# Redesigning a minibinder for the copper chaperone PCu(A)C

The target was the copper chaperone PCu(A)C from an unclassified Rubrivirga, possibly a single domain of it.

Target sequence: MRTLSLLALTLALAACAGDPEPTAVDDQVLPDSDPFALDASATAFGLSEPYARAAPAGGVSAMFARIENPTGDADTLVAARTDAAGRVEIHRTQENAEGLSEMVPVEGGLTVPAGETVALEPGGLHVMLLDLQRDLVAGDTLDVELEFAGRGAVTVRAPVRGL

Starting binder: EDLFDRFYRELKEVKNSEEFVKLFREFKKLFKEEYKGKDAKRVYFYKLNFDGDTYYFFEVETKKGGLYLYYNDDKGDFYISYR

Here is the predicted structure of the unmutated complex.
Amino acid sequence: MRTLSLLALTLALAACAGDPEPTAVDDQVLPDSDPFALDASATAFGLSEPYARAAPAGGVSAMFARIENPTGDADTLVAARTDAAGRVEIHRTQENAEGLSEMVPVEGGLTVPAGETVALEPGGLHVMLLDLQRDLVAGDTLDVELEFAGRGAVTVRAPVRGL
Amino acid sequence: EDLFDRFYRELKEVKNSEEFVKLFREFKKLFKEEYKGKDAKRVYFYKLNFDGDTYYFFEVETKKGGLYLYYNDDKGDFYISYR
Repeated sequence: MRTLSLLALTLALAACAGDPEPTAVDDQVLPDSDPFALDASATAFGLSEPYARAAPAGGVSAMFARIENPTGDADTLVAARTDAAGRVEIHRTQENAEGLSEMVPVEGGLTVPAGETVALEPGGLHVMLLDLQRDLVAGDTLDVELEFAGRGAVTVRAPVRGL
Repeated sequence: EDLFDRFYRELKEVKNSEEFVKLFREFKKLFKEEYKGKDAKRVYFYKLNFDGDTYYFFEVETKKGGLYLYYNDDKGDFYISYR
């Protein structure tokens, strides 16, 4: 009676045969084919050295970073946004005929060429944070979402720096 | 009196945009001369037009200190932080 309940081991064998996914092979391949790993273009798109300047509510600040595009395709930073600012604009610095530096909008977005790094830095390109909705205090962090035409949105977590 | 303290003192006496621009051009030159080589990193003076307002920015970064300032020419107010 109970001995052929052991031939419910045919059931156990069926349960083993019912296990569809090979586990050992998946573990060996996971570094190359992990579905949760960022794809090479996403993980290769580097955002480094981010920071924003401290400034009061109602005022003006900027966010700086380095944008690395090691991929084979150019991309364009088309927009940026943060809950800390009423408007976010991408500006470049240029000198006018009088030798005065001016910040002007980058029309059509900021191109990041294939294989290049673009720096957002004082004296150059800025992500301007306009009409600040709160104080940006040194030691805080600020989340800025950068929207790229090809890659999509990337959130940069920038420490707020004082001087 | 160092150059940062002098700048802040003279900034407080400024009454209008023409005086701000004059001050910023003068001190841009002074900061570049005083903090040559390894001591001076960045000295920048910018203009920005935003939402109908004109802003002037003055930014200094040296090994000995820094300054971040913007002036709203249309409202006649400014923000400064320096160290």

All structures and binding outcomes here were predicted computationally, and none was measured in an assay.

## Mutant 1: F45R, L67Y, Y70E

The mutant combining F45R, L67Y and Y70E scored far below the starting design, which remained the template. Binder Phe45 had packed against target Leu100, and Leu67 had grazed target Leu163. Binder Tyr70 had rested on the target's Gly59 and Val60, hydrogen bonding to the Val60 backbone. No reliable complex emerged, perhaps because charged side chains suited these nonpolar contacts poorly.

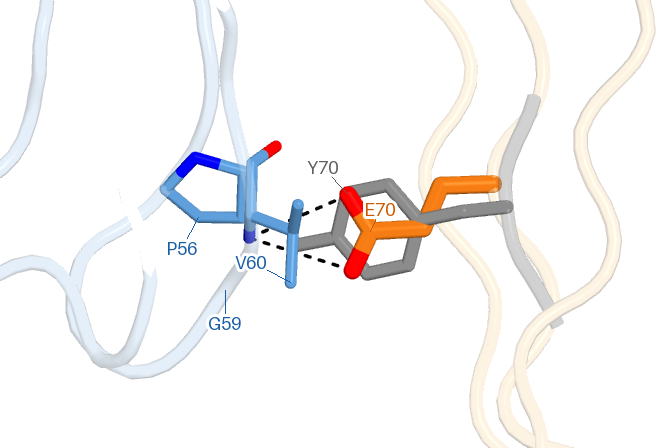
Y70E near target Pro56, Gly59 and Val60, with the old side chain gray, the new one orange and target residues blue. Dashes in these pictures mark polar contacts in a single prediction; the description keeps to bonds found in a majority of the models.

## Mutant 2: D51E, Y79S

With D51E and Y79S, the design ranked far lower than the template. Binder Asp51, in a loop, had only brushed target Arg87, whereas Tyr79 on the fourth strand had covered target Ala55 and Pro56. Aromatic rings pack well against proline, so shrinking to serine was the likelier culprit, though the model gave no dependable arrangement to inspect.

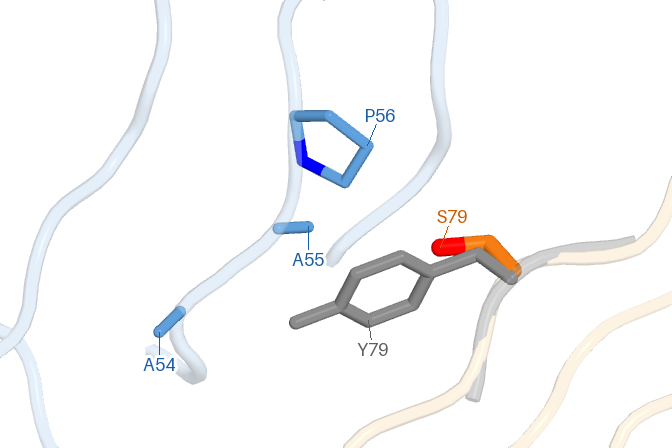
Y79S laid onto the template's pose, beside target Ala54, Ala55 and Pro56.

## Mutant 3: D51L, Y68D

Pairing D51L with Y68D proved far inferior by the score, and the binder's placement became uncertain. Beyond altering the marginal Asp51, this removed binder Tyr68, which had lain against target Arg53 and hydrogen bonded to the target's Val60 backbone. Aspartate can pair with arginine, but probably could not replace the ring's reach and surface.

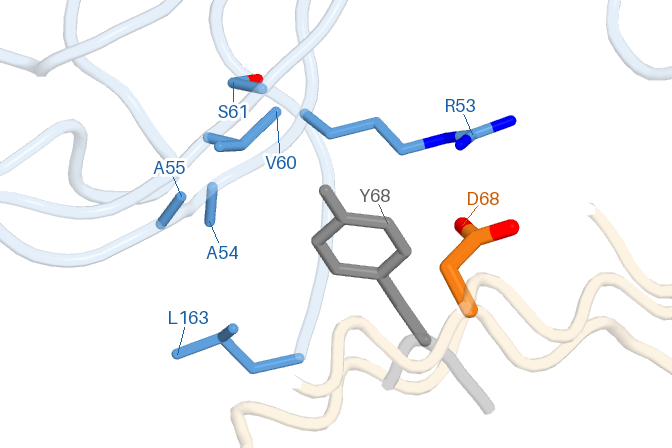
Y68D with target Arg53, Val60 and their neighbors.

## Mutant 4: F45V, L48F, F50L

F45V, L48F and F50L, all on the binder's first strand, together scored far below the template. The original residues had met the target in turn: Phe45 at Leu100, Leu48 at His91 and Met103, and Phe50 at Arg87 and Leu130. Every replacement was hydrophobic, yet no convincing complex formed, suggesting that shape mattered along this strand.

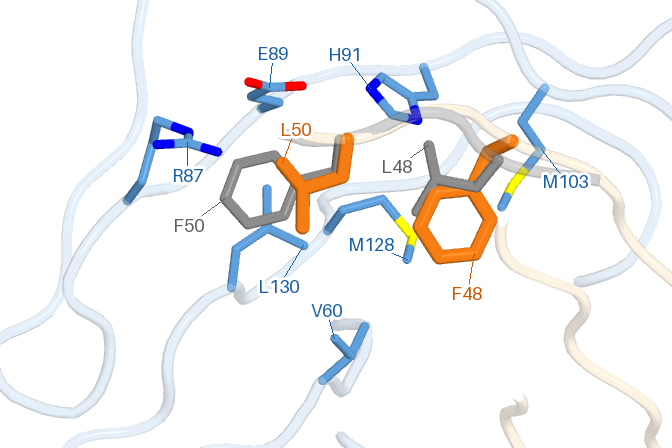
L48F and F50L near target Arg87, His91, Met103 and Leu130.

## Mutant 5: K47R, F57P

The K47R and F57P mutant ranked far lower, with no trustworthy docking. Binder Lys47 had packed against target Leu100 and Glu102 while its backbone paired with target Ser101 and Met103. Binder Phe57 had touched target Val60 and Met103. Arginine kept the charge, but proline removed a ring and a backbone hydrogen bond donor, possibly disrupting the binder's second strand.

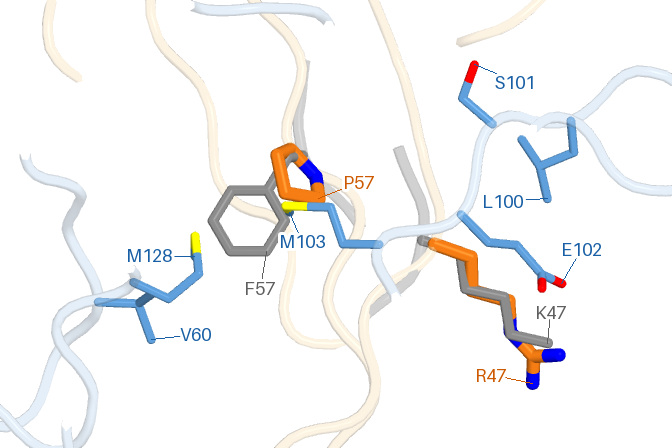
K47R and F57P laid onto the template's pose, near target Val60, Leu100, Glu102 and Met103.

## Mutant 6: K47A, L48A, F57N

K47A, L48A and F57N made a design far inferior by the score. All three original residues had contacted target Met103, Lys47 through its backbone and Leu48 and Phe57 by packing. Two alanines and a polar asparagine would offer much less nonpolar surface, which may explain why the model could not settle on a complex.

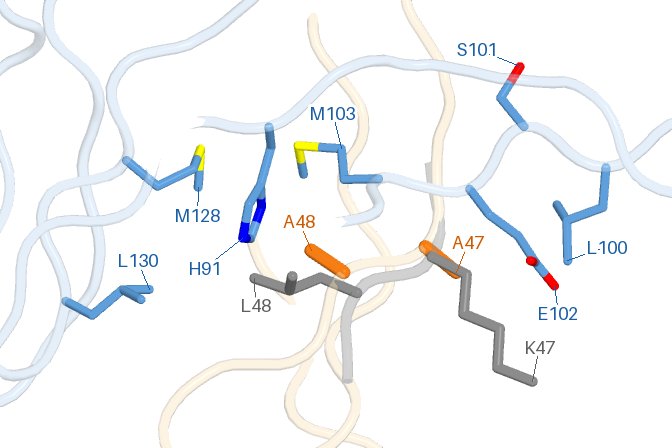
K47A and L48A laid onto the template's pose, beside target His91 and Leu100 through Met103.

## Mutant 7: E26K

E26K alone scored about level with the template and was not kept. Neither glutamate nor lysine at this position on the binder's second helix held a steady contact with the target, consistent with the charge reversal mattering little. Elsewhere, binder Phe50 picked up packing against target Glu89, without evident benefit.

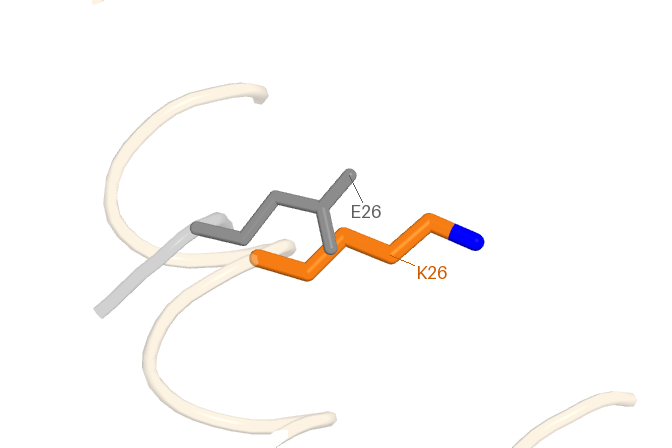
E26K, with no target residue close enough to draw.

## Mutant 8: Y46A, Y68L

Together, Y46A and Y68L ranked lower than the template. Binder Tyr46 had nestled among target Thr93, Ser101, Met103, Gly123 and His126, hydrogen bonding to the Gly123 backbone. Alanine could not fill that space, and leucine lacked Tyr68's ring and hydroxyl for target Arg53 and Val60. Either loss might account for the uncertain docking.

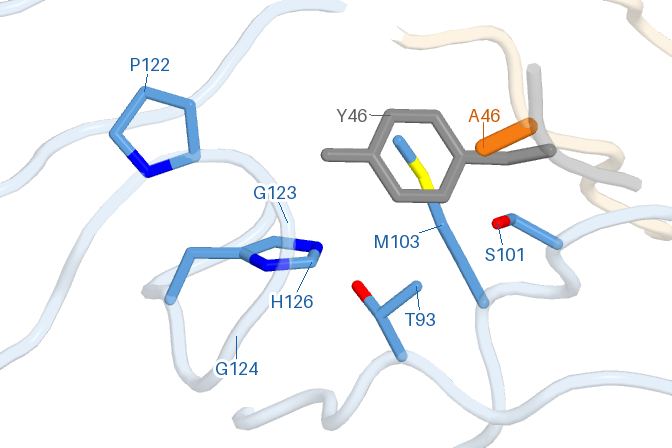
Y46A among target Thr93, Ser101, Met103, Gly123 and His126.

## Mutant 9: Y55L, Y56L

Y55L with Y56L scored far below the template and yielded no reliable complex. Binder Tyr55 had packed on target Val60, while Tyr56 had only skimmed target Leu100. Such modest contacts did not fully explain the drop, so the rings may also have supported the binder's own fold.

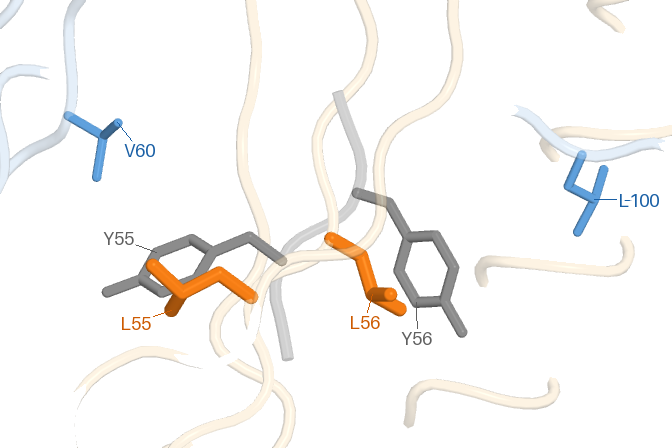
Y55L and Y56L with target Val60 and Leu100.

## Mutant 10: G66A, Y68L

The combination of G66A and Y68L was inferior by the score, and its position on the target was unresolved. Binder Gly66 had made only glancing contact with target Leu163, while Tyr68 again gave up its hold on target Arg53 and Val60. Both mutants carrying Y68L fell, pointing toward the tyrosine, although neither tested it alone.

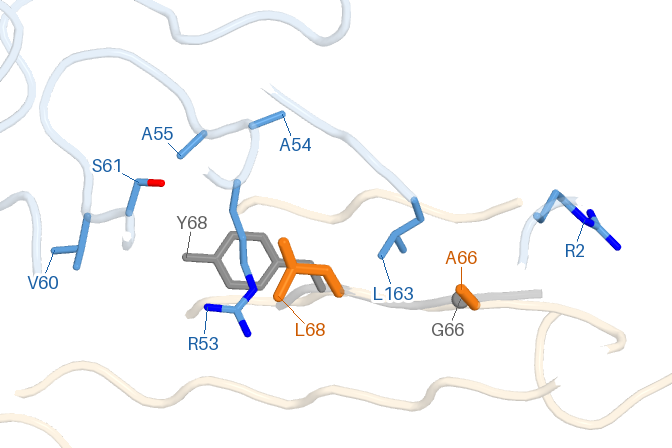
Y68L and G66A near target Arg53, Val60 and Leu163.

## Mutant 11: F50Y

The single change F50Y scored above the template and replaced it. Binder Tyr50 kept phenylalanine's packing against target Arg87 and Leu130, and binder Glu61 gained a salt bridge to target Arg53. The added hydroxyl plausibly suited this partly polar patch, where the target's Glu89 and Asp131 also lay, though the direct contacts did not establish why.

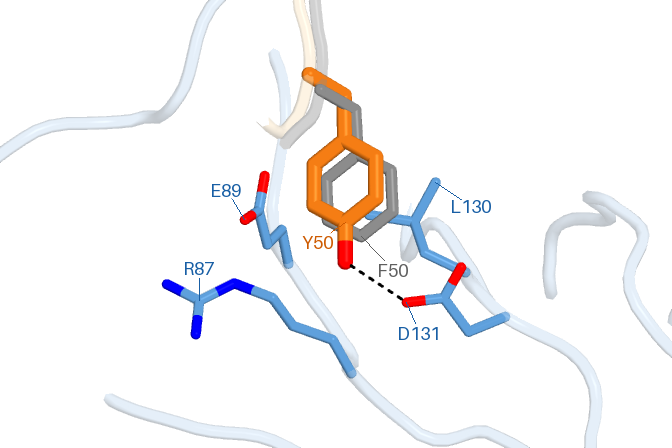
F50Y beside target Arg87, Glu89, Leu130 and Asp131.

## Mutant 12: R25F, E59D

Adding R25F and E59D ranked far higher, and this mutant became the template. On the binder's second helix, Arg25 had hardly reached target Glu98 and Leu100, but Phe25 packed against both. Binder Phe24 and Lys28 also closed on Leu100, and Lys32 hydrogen bonded to the target's Gly99 backbone. The shorter binder Asp59 kept glutamate's salt bridge to target Arg53.

In exchange, binder Phe45 lost its packing on target Leu100, Leu48 left target His91, and Glu61's salt bridge disappeared. Bringing the helix into the interface was a plausible source of the gain, but neither change was tested separately.

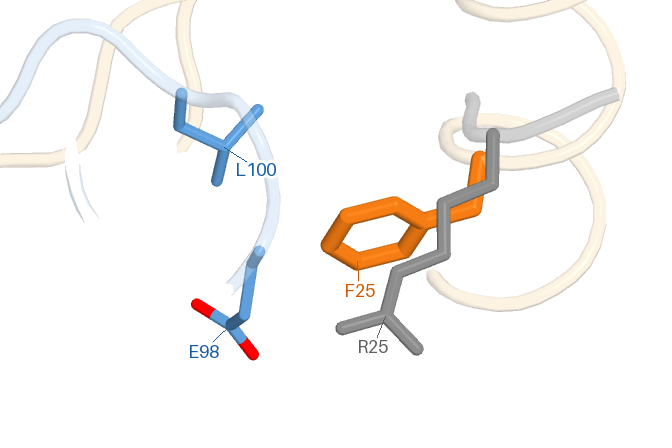
R25F beside target Glu98 and Leu100, with the old binder laid onto the new pose.

## Mutant 13: F57P

On its own, F57P scored far below the new template, leaving no credible complex. Binder Phe57 had still bridged target Val60 and Met103. Proline was therefore damaging without K47R, whether through lost packing or a distorted strand. The earlier drop with asparagine, amid other changes, was compatible with a need for the ring.

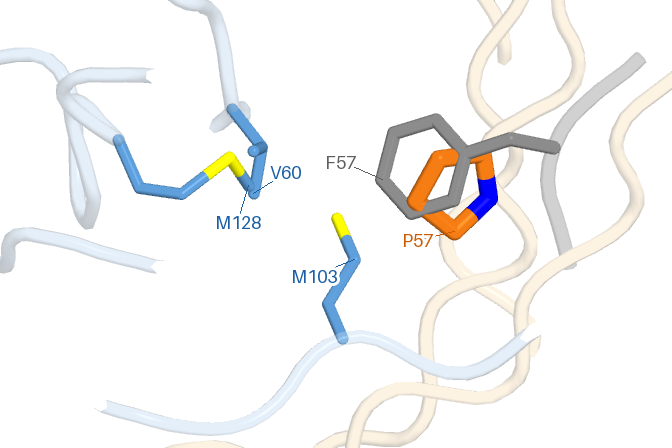
F57P near target Val60, Met103 and Met128.

## Mutant 14: V21I, L67I, Y79F

V21I, L67I and Y79F were jointly superior by the score, and all were carried forward. Binder position 21 still had no steady target contact, and position 67 still just brushed target Leu163. Binder Phe79 packed on target Ala54, Ala55 and Pro56, as tyrosine had in the template, suggesting the hydroxyl was dispensable. These unchanged contacts did not explain the gain.

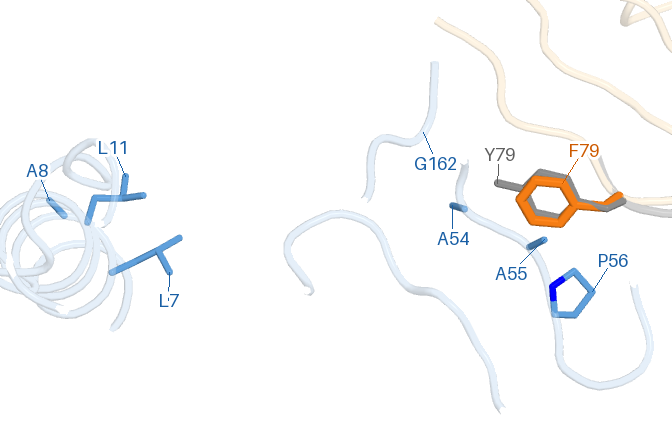
Y79F against target Ala54, Ala55 and Pro56.

## Mutant 15: F45L, Y68F, R83N

With F45L, Y68F and R83N, the design ranked far lower and was set aside. In the template, binder Phe45 had paired its backbone with target Ser101, Tyr68 had packed on target Arg53, and Arg83 on target Leu163. Keeping a ring at position 68 was not enough to preserve a well-defined complex, and no single change could be blamed.

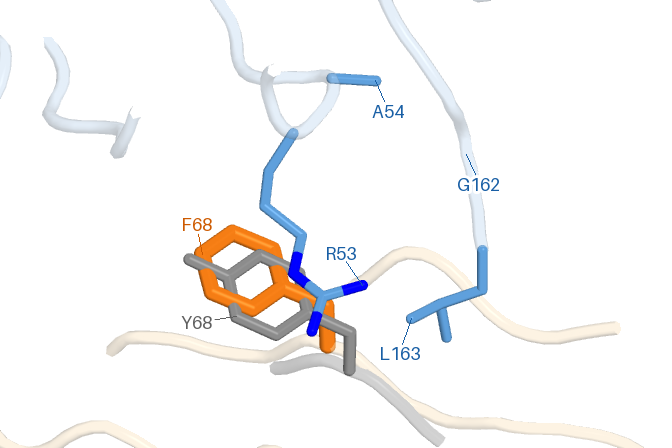
Y68F near target Arg53, Ala54, Gly162 and Leu163.

## What this target wants from a binder

The best design was mutant 14, which scored far above the start and had a confidently predicted interface. It carried V21I, R25F, F50Y, E59D, L67I and Y79F.

Final binder: EDLFDRFYRELKEVKNSEEFIKLFFEFKKLFKEEYKGKDAKRVYFYKLNYDGDTYYFFDVETKKGGIYLYYNDDKGDFFISYR

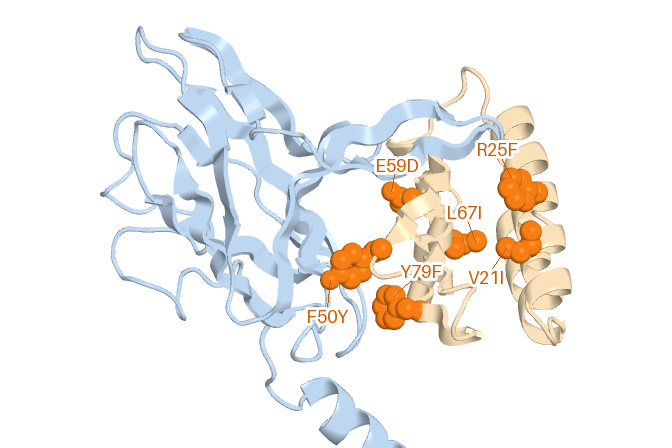
The final complex, with the target pale blue, the binder pale orange and side chains that differ from the start as orange spheres.

The predictions favored a binder strand whose backbone, at Phe45 and Lys47, paired with target Ser101 and Met103. Along it, Tyr46 filled the site by target Gly123 and His126, and Leu48 covered target Met103. Tyrosine was preferred over phenylalanine at binder position 50, where it ultimately hydrogen bonded to target Arg87 and Asp131.

Aromatic side chains carried much of the remaining modelled interface. Binder Tyr55, Phe57 and Tyr70 surrounded target Val60, Phe79 lay against target Pro56, and Phe24 and Phe25 on the helix covered target Leu100. Target Arg53 was met by the ring of binder Tyr68 and the negative charge of Asp59.

The predictions argued against proline at binder position 57 and against trading the interface rings for small, aliphatic or charged side chains. Most of those changes came in groups, so the evidence was stronger for keeping the aromatic face as a whole than for any one ring.